# Designing a minibinder against BU371

The target is the RutC family protein BU371 from Buchnera aphidicola.

Target sequence: MTVTTNLNENFDPIGPYKTSIQVENLIFISGQISKTFNKTQNNIIVQTKEILNNIKSILKNHNAKVKDIIKTTIFLTNLENLDSVNSIYKKFFMKYSNQFPTRSCIEVSKLPYNASIEIETIAYKKNR

Starting binder: PERYRLDGAMTARTLRYKGRTYTADVLPLRDERGRRVYLALVYPPDSPGMRLYIFDEAEFAALTS

All structures and binding effects here are computed by a model rather than measured.

## The binder's N-terminus and strands

Are P1M and D46E likely to hurt the interaction with the target?

No, it is predicted to stay about the same. At the binder's tip, Met1 keeps the target's His62 but loses Asn61, while the longer Glu46, in a loop, reaches the target's Phe11. The starting design remains the parent, on which the next swaps are made.

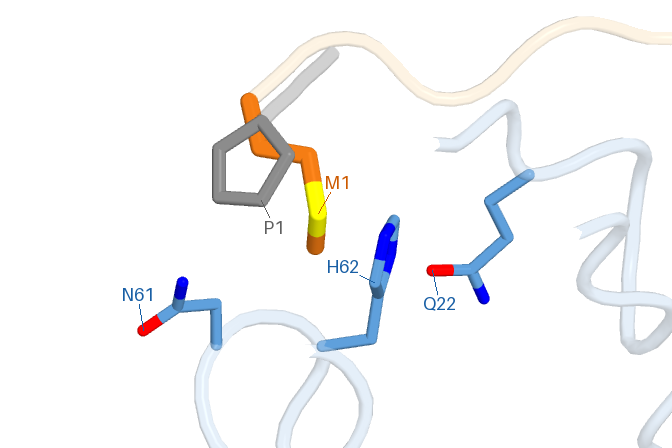
P1M near the target's Gln22, Asn61 and His62, with the old side chain gray, the new one orange and target residues blue. Each close-up shows one of several predicted models, with close polar atoms joined by dashes; the description keeps to bonds found in a majority of the models.

Do Y4H, G49V and L63Y make a better or a worse binder?

A far worse one, by prediction, with no reliable pose. The binder's Tyr4 lay against the target's Ile21 and Val23 while pairing backbones with Gln22 and Glu24. Histidine may cover that hydrophobic patch poorly, though the other swaps, at lightly contacting positions, could also contribute.

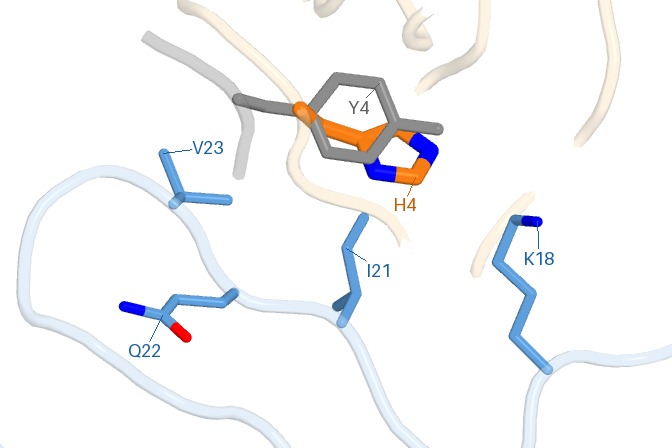
Y4H beside the target's Ile21, Gln22 and Val23.

What is the effect of Y22K and L52K on binding?

Strongly negative in the model, which cannot place the binder confidently. The binder's Tyr22 covered the target's Pro13 and Ile14, and its Leu52, in strand 5, nestled against Ile21, Phe28 and Ser30. Both largely nonpolar sites probably suit a charge badly.

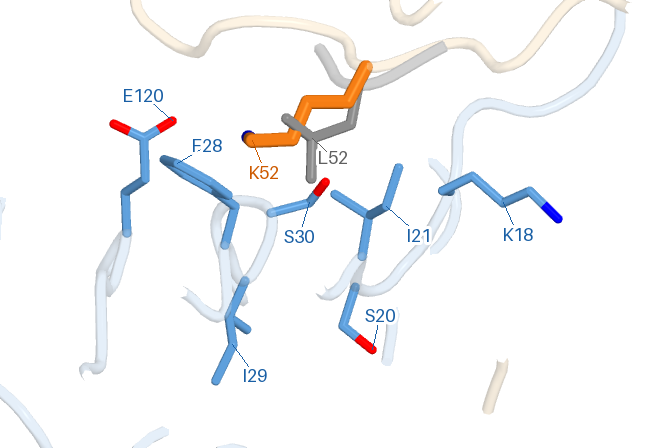
L52K among the target's Ile21, Phe28 and Ser30.

How does a variant with L39N, V42L and Y53N fare against the parent?

It is predicted to fare much worse, without a dependable pose. The binder's Tyr53 spanned the target's Ile14, Pro16 and Tyr17 and hydrogen-bonded to that loop's backbone, a reach asparagine lacks. The strand 4 swaps, near the target's Ile21 and Ile14, may add to the loss.

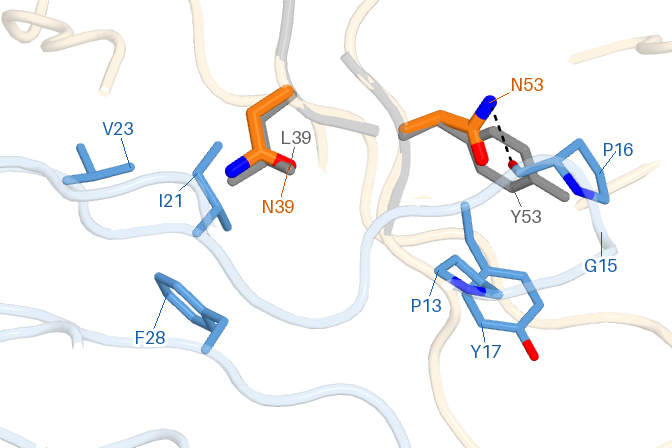
Y53N and L39N with the target's Pro16, Tyr17, Ile21 and Val23.

Do L6F and Y17H disrupt association with the target?

No, association is predicted to improve. In the binder's first strand, Phe6 keeps leucine's contacts with the target's Val23 and Glu24 and also reaches Leu26. The binder's His17 touches the target's Ile14, as tyrosine did. Wider hydrophobic coverage may explain the gain, though neither swap is tested alone. This becomes the parent.

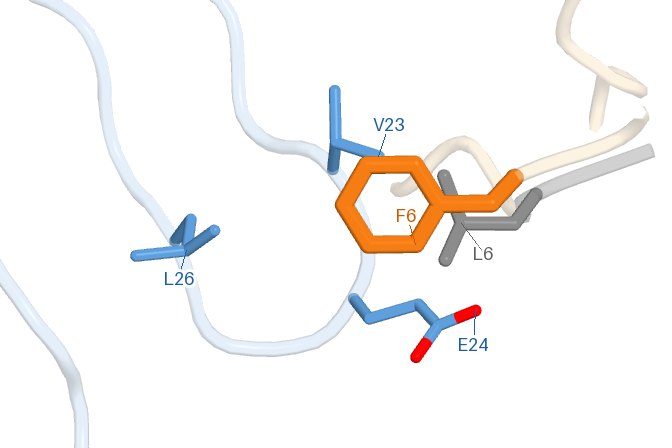
L6F beside the target's Val23, Glu24 and Leu26.

## Strand 5 and its preceding loop

Would a variant with R5Y and L52K bind less well than the parent?

Yes, far less well in the prediction, and its placement is uncertain. The binder's Arg5 only grazed the target. Lysine at 52 has now appeared with two different partners, which casts suspicion on burying its charge beside the target's Phe28.

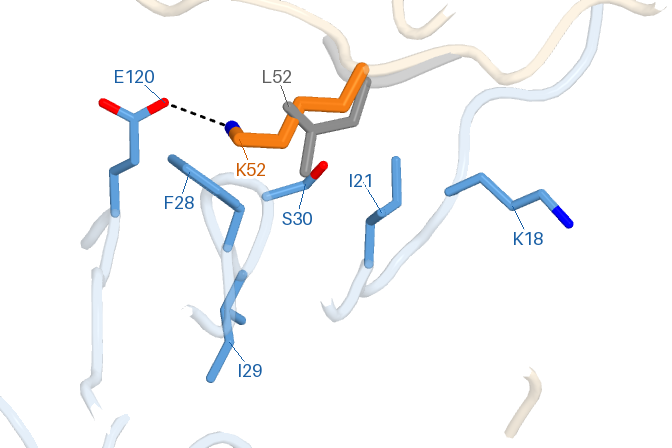
L52K near the target's Lys18, Ile21 and Phe28.

Are R5A, F6D and L52R likely to hurt the interaction?

Yes, the predicted damage is severe, leaving no trustworthy pose. Charges replace two hydrophobic binder residues: Phe6, by the target's Val23 and Leu26, and Leu52, by Ile21 and Phe28. Either could be costly to shield from water.

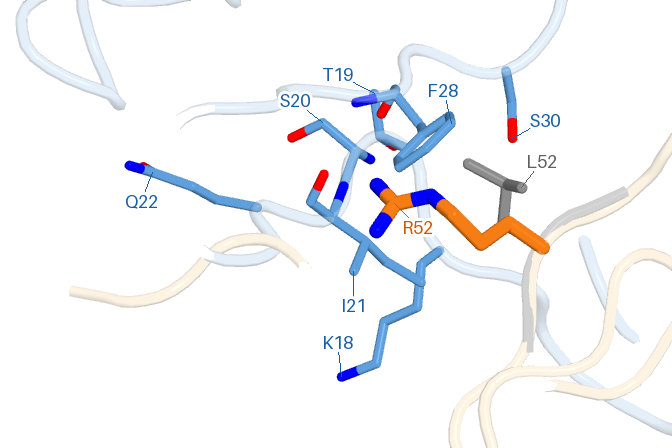
L52R, laid onto the parent's pose, near the target's Ile21, Phe28 and Ser30.

Do D46N and I54N give a better or a worse binder?

A much worse one, according to the model. The binder's Asn46 gains a hydrogen bond to the target's Asn10. However, its Asn54 keeps only the target's Lys18, losing isoleucine's contact with Ile21, and its Leu52 loses Ile21 too. The new bond apparently cannot offset that lost packing.

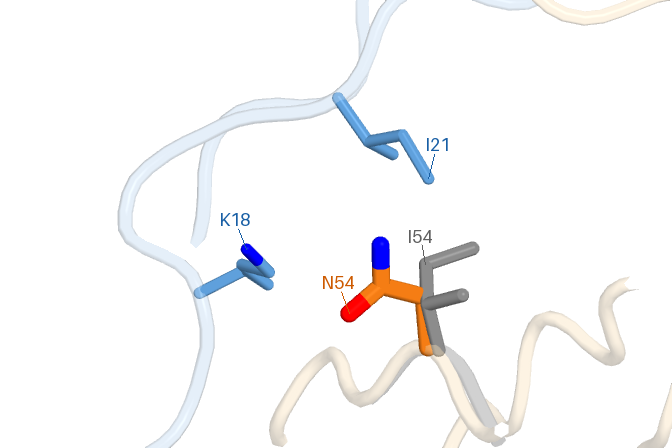
I54N beside the target's Lys18 and Ile21.

What do D46E and I54A do to binding?

They are predicted to weaken it. The binder's Glu46 makes no lasting contact. Its short Ala54 misses the target's Ile21, as does Leu52, although Leu39 picks up Ile21 and Phe28. Since D46E was tolerated in the first round, I54A is the likelier cause.

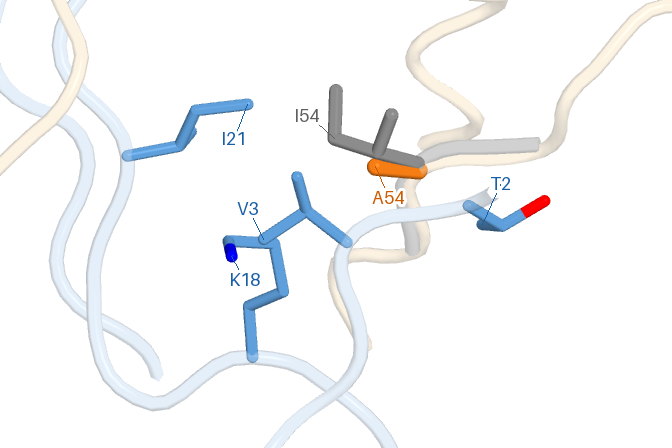
I54A near the target's Lys18 and Ile21.

How does the R5G, M50Y and R51I variant compare with the parent?

Its predicted binding is far poorer, with no settled pose. Isoleucine cannot reproduce the salt bridge from the binder's Arg51 to the target's Glu118. Tyrosine at 50 may crowd the target's Glu120, and glycine may loosen the binder's first strand.

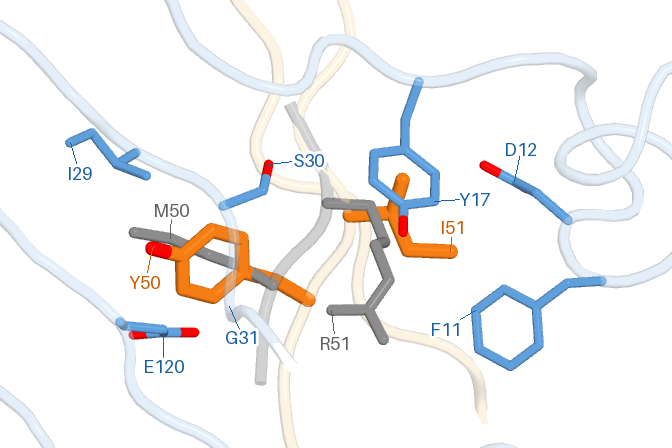
R51I and M50Y, laid onto the parent's pose, near the target's Tyr17 and Glu120.

Do F6Y, M50T and L52I disrupt association?

Yes, badly: the model finds no convincing arrangement. The binder's Met50 and Leu52 made backbone hydrogen bonds to the target's Glu120 and Lys18. Their replacements branch close to the backbone and may fit poorly, so hydrophobicity alone may not suffice at 52. The hydroxyl added at 6 is another possible cost.

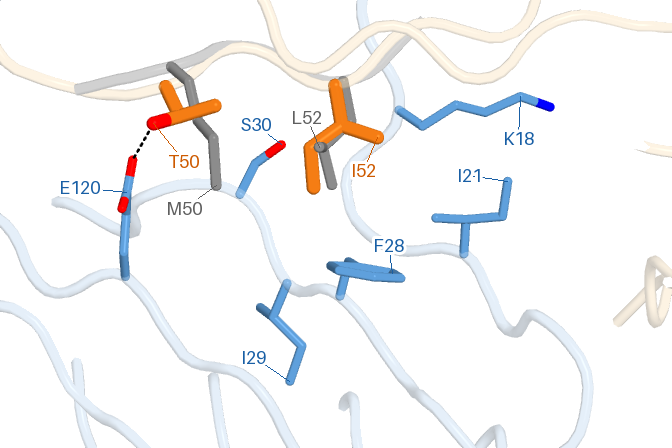
L52I and M50T near the target's Ile21, Phe28 and Glu120.

Would S47H, G49K and R51W leave the design binding less well?

Yes, weaker binding is expected. The binder's His47 and Lys49 both reach the target's Phe75, and Lys49 forms a salt bridge with Glu118. Trp51 still meets the target's Tyr17 but gives up arginine's own bridge to Glu118. Supplying the charge from elsewhere seems not to compensate.

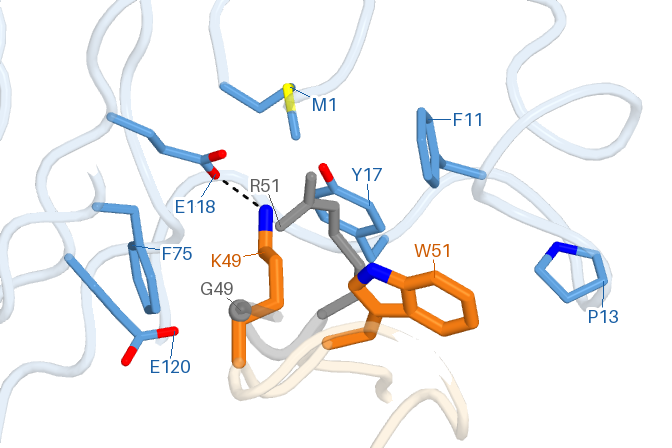
R51W and G49K with the target's Tyr17, Phe75 and Glu118.

Are E2Q, P48G and L63F likely to harm the interaction?

Yes, it is predicted to weaken. The binder's Pro48 rested against the target's Phe75, Val108 and Leu111, whereas glycine only skims that patch and probably loosens the loop. Binder positions 2 and 63 keep their contacts, with the target's Gln22 and Ile14 respectively.

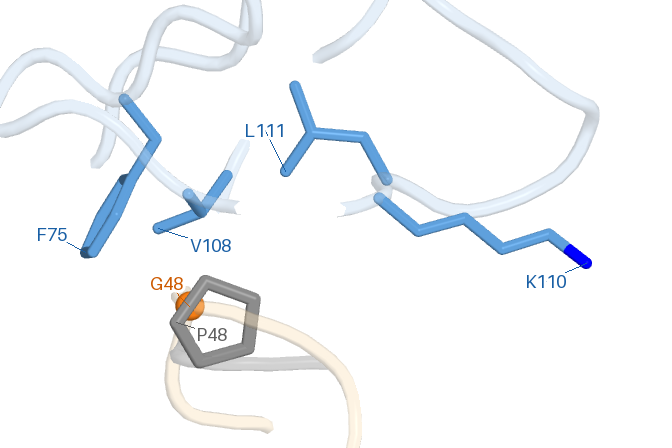
P48G near the target's Phe75, Val108 and Leu111.

## Around the target's Pro13 and beyond

Is the design better or worse with Y22M, R51Q and I54L?

Far worse, the model predicts. The binder's Gln51 trades the salt bridge with the target's Glu118 for a hydrogen bond to Phe11's backbone. Its Met22 and Leu54 keep their predecessors' partners, but Leu52 loses the target's Ile21. Lost charge pairing and altered packing could both matter.

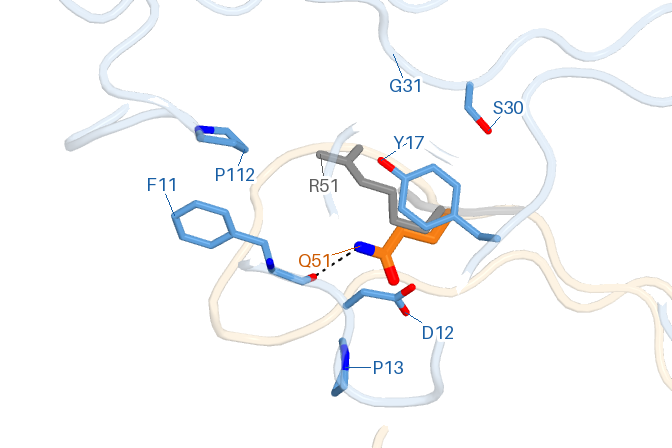
R51Q near the target's Phe11, Pro13 and Tyr17.

What effect do E2S and Y22W have on binding?

A negative one, as computed. The binder's Trp22 still covers the target's Pro13 and Ile14, and Ser2 still just brushes Gln22. These contacts do not explain the drop, though the binder's Arg3 and Leu52 lose some packing elsewhere.

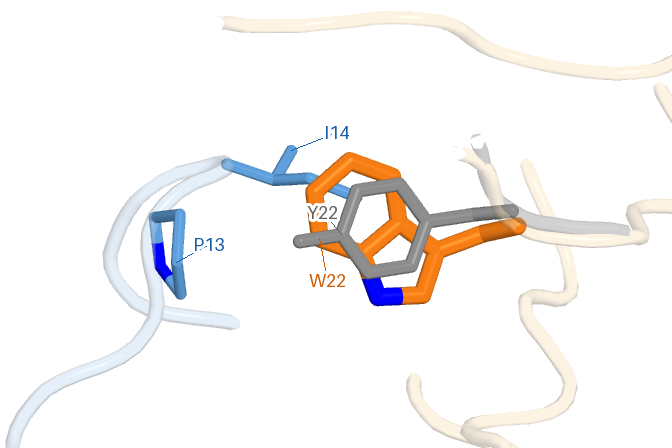
Y22W beside the target's Pro13 and Ile14.

How does a variant with R3T, L41M and P44I fare?

Better than the parent, by prediction. The binder's Ile44 reaches the target's Pro13, which proline did not steadily touch in the parent. Its Thr3 stays against Gln22 and Glu24 without arginine's hydrogen bonds, and Met41 has no stable contact. Added nonpolar contact may help, but credit cannot be assigned. This variant is the new parent.

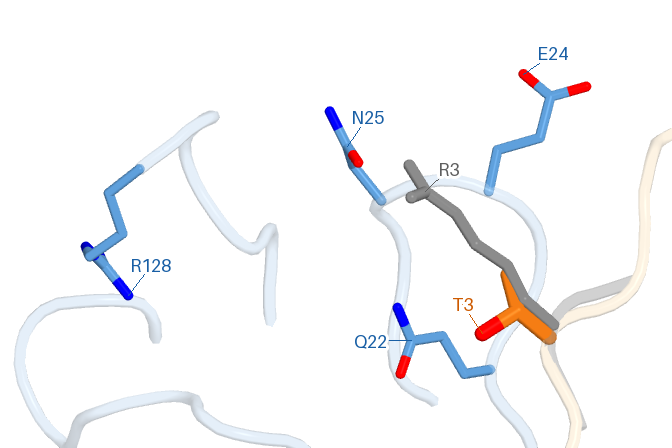
R3T near the target's Gln22, Glu24 and Asn25.

Do Y22D, L39A and S47E disrupt association?

Yes, the predicted disruption is large, and no pose is reliable. Aspartate replaces the binder's ring over the target's nonpolar Pro13 and Ile14, while alanine shortens a contact with Ile21. The binder's Glu47 might also be repelled by the target's Glu118.

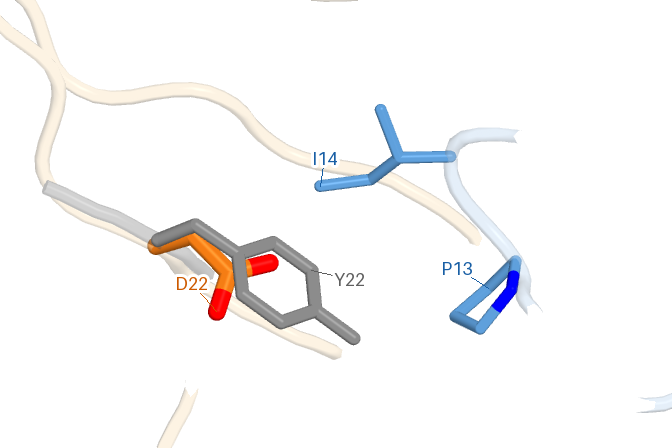
Y22D beside the target's Pro13 and Ile14.

Would a variant with L29V, G49A and M50K bind less well than the parent?

No, it is predicted to bind better. The binder's Lys50 keeps the backbone hydrogen bond to the target's Glu120 and adds a salt bridge to it. Its Ala49 settles against the target's Phe75, and Val29 retains Val23, though Ile44 loses Pro13. The new charge pair and loop packing are plausible contributors, and all three swaps are kept.

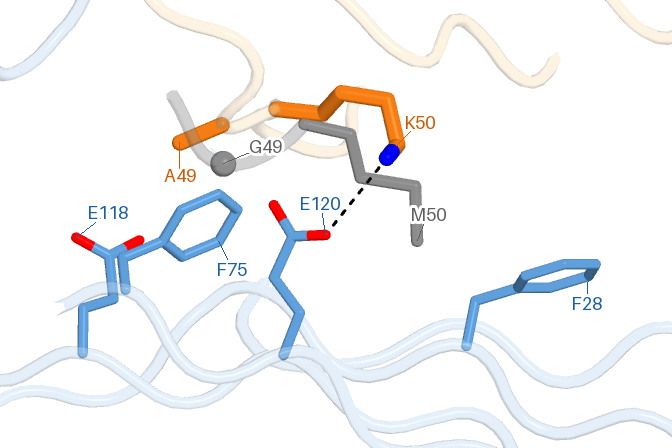
M50K and G49A with the target's Phe75, Glu118 and Glu120.

## What the target wants

The best design carries L6F, Y17H, R3T, L41M, P44I, L29V, G49A and M50K. It is predicted to bind far better than the start, with a confidently modelled interface.

Final binder: PETYRFDGAMTARTLRHKGRTYTADVLPVRDERGRRVYLAMVYIPDSPAKRLYIFDEAEFAALTS

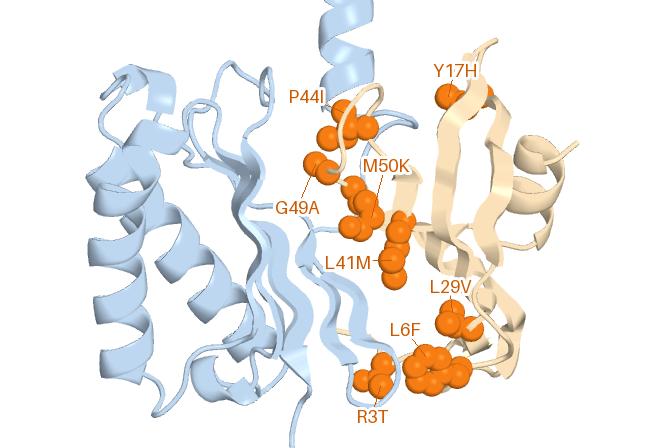
The final complex, with the target pale blue, the binder pale orange and side chains that differ from the start as orange spheres.

Because the swaps came in groups, individual preferences are inferences. The predictions favor a binder anchored by strand 5, with Leu52 and Ile54 covering the target's Ile21, Leu52 also meeting Phe28, and Tyr53 lying along the loop from Ile14 to Tyr17. Beside them, positive side chains at binder positions 50 and 51 suit the target's Glu120 and Glu118.

Around that core, they favor the binder's aromatic Tyr4 and Phe6 by the target's Val23, its Tyr22 over Pro13 and Ile14, and its compact Pro48 and Ala49 against Phe75. They argue against charges at binder positions 6, 22 and 52, small or polar replacements at 53 and 54, glycine at 48, and giving up Arg51.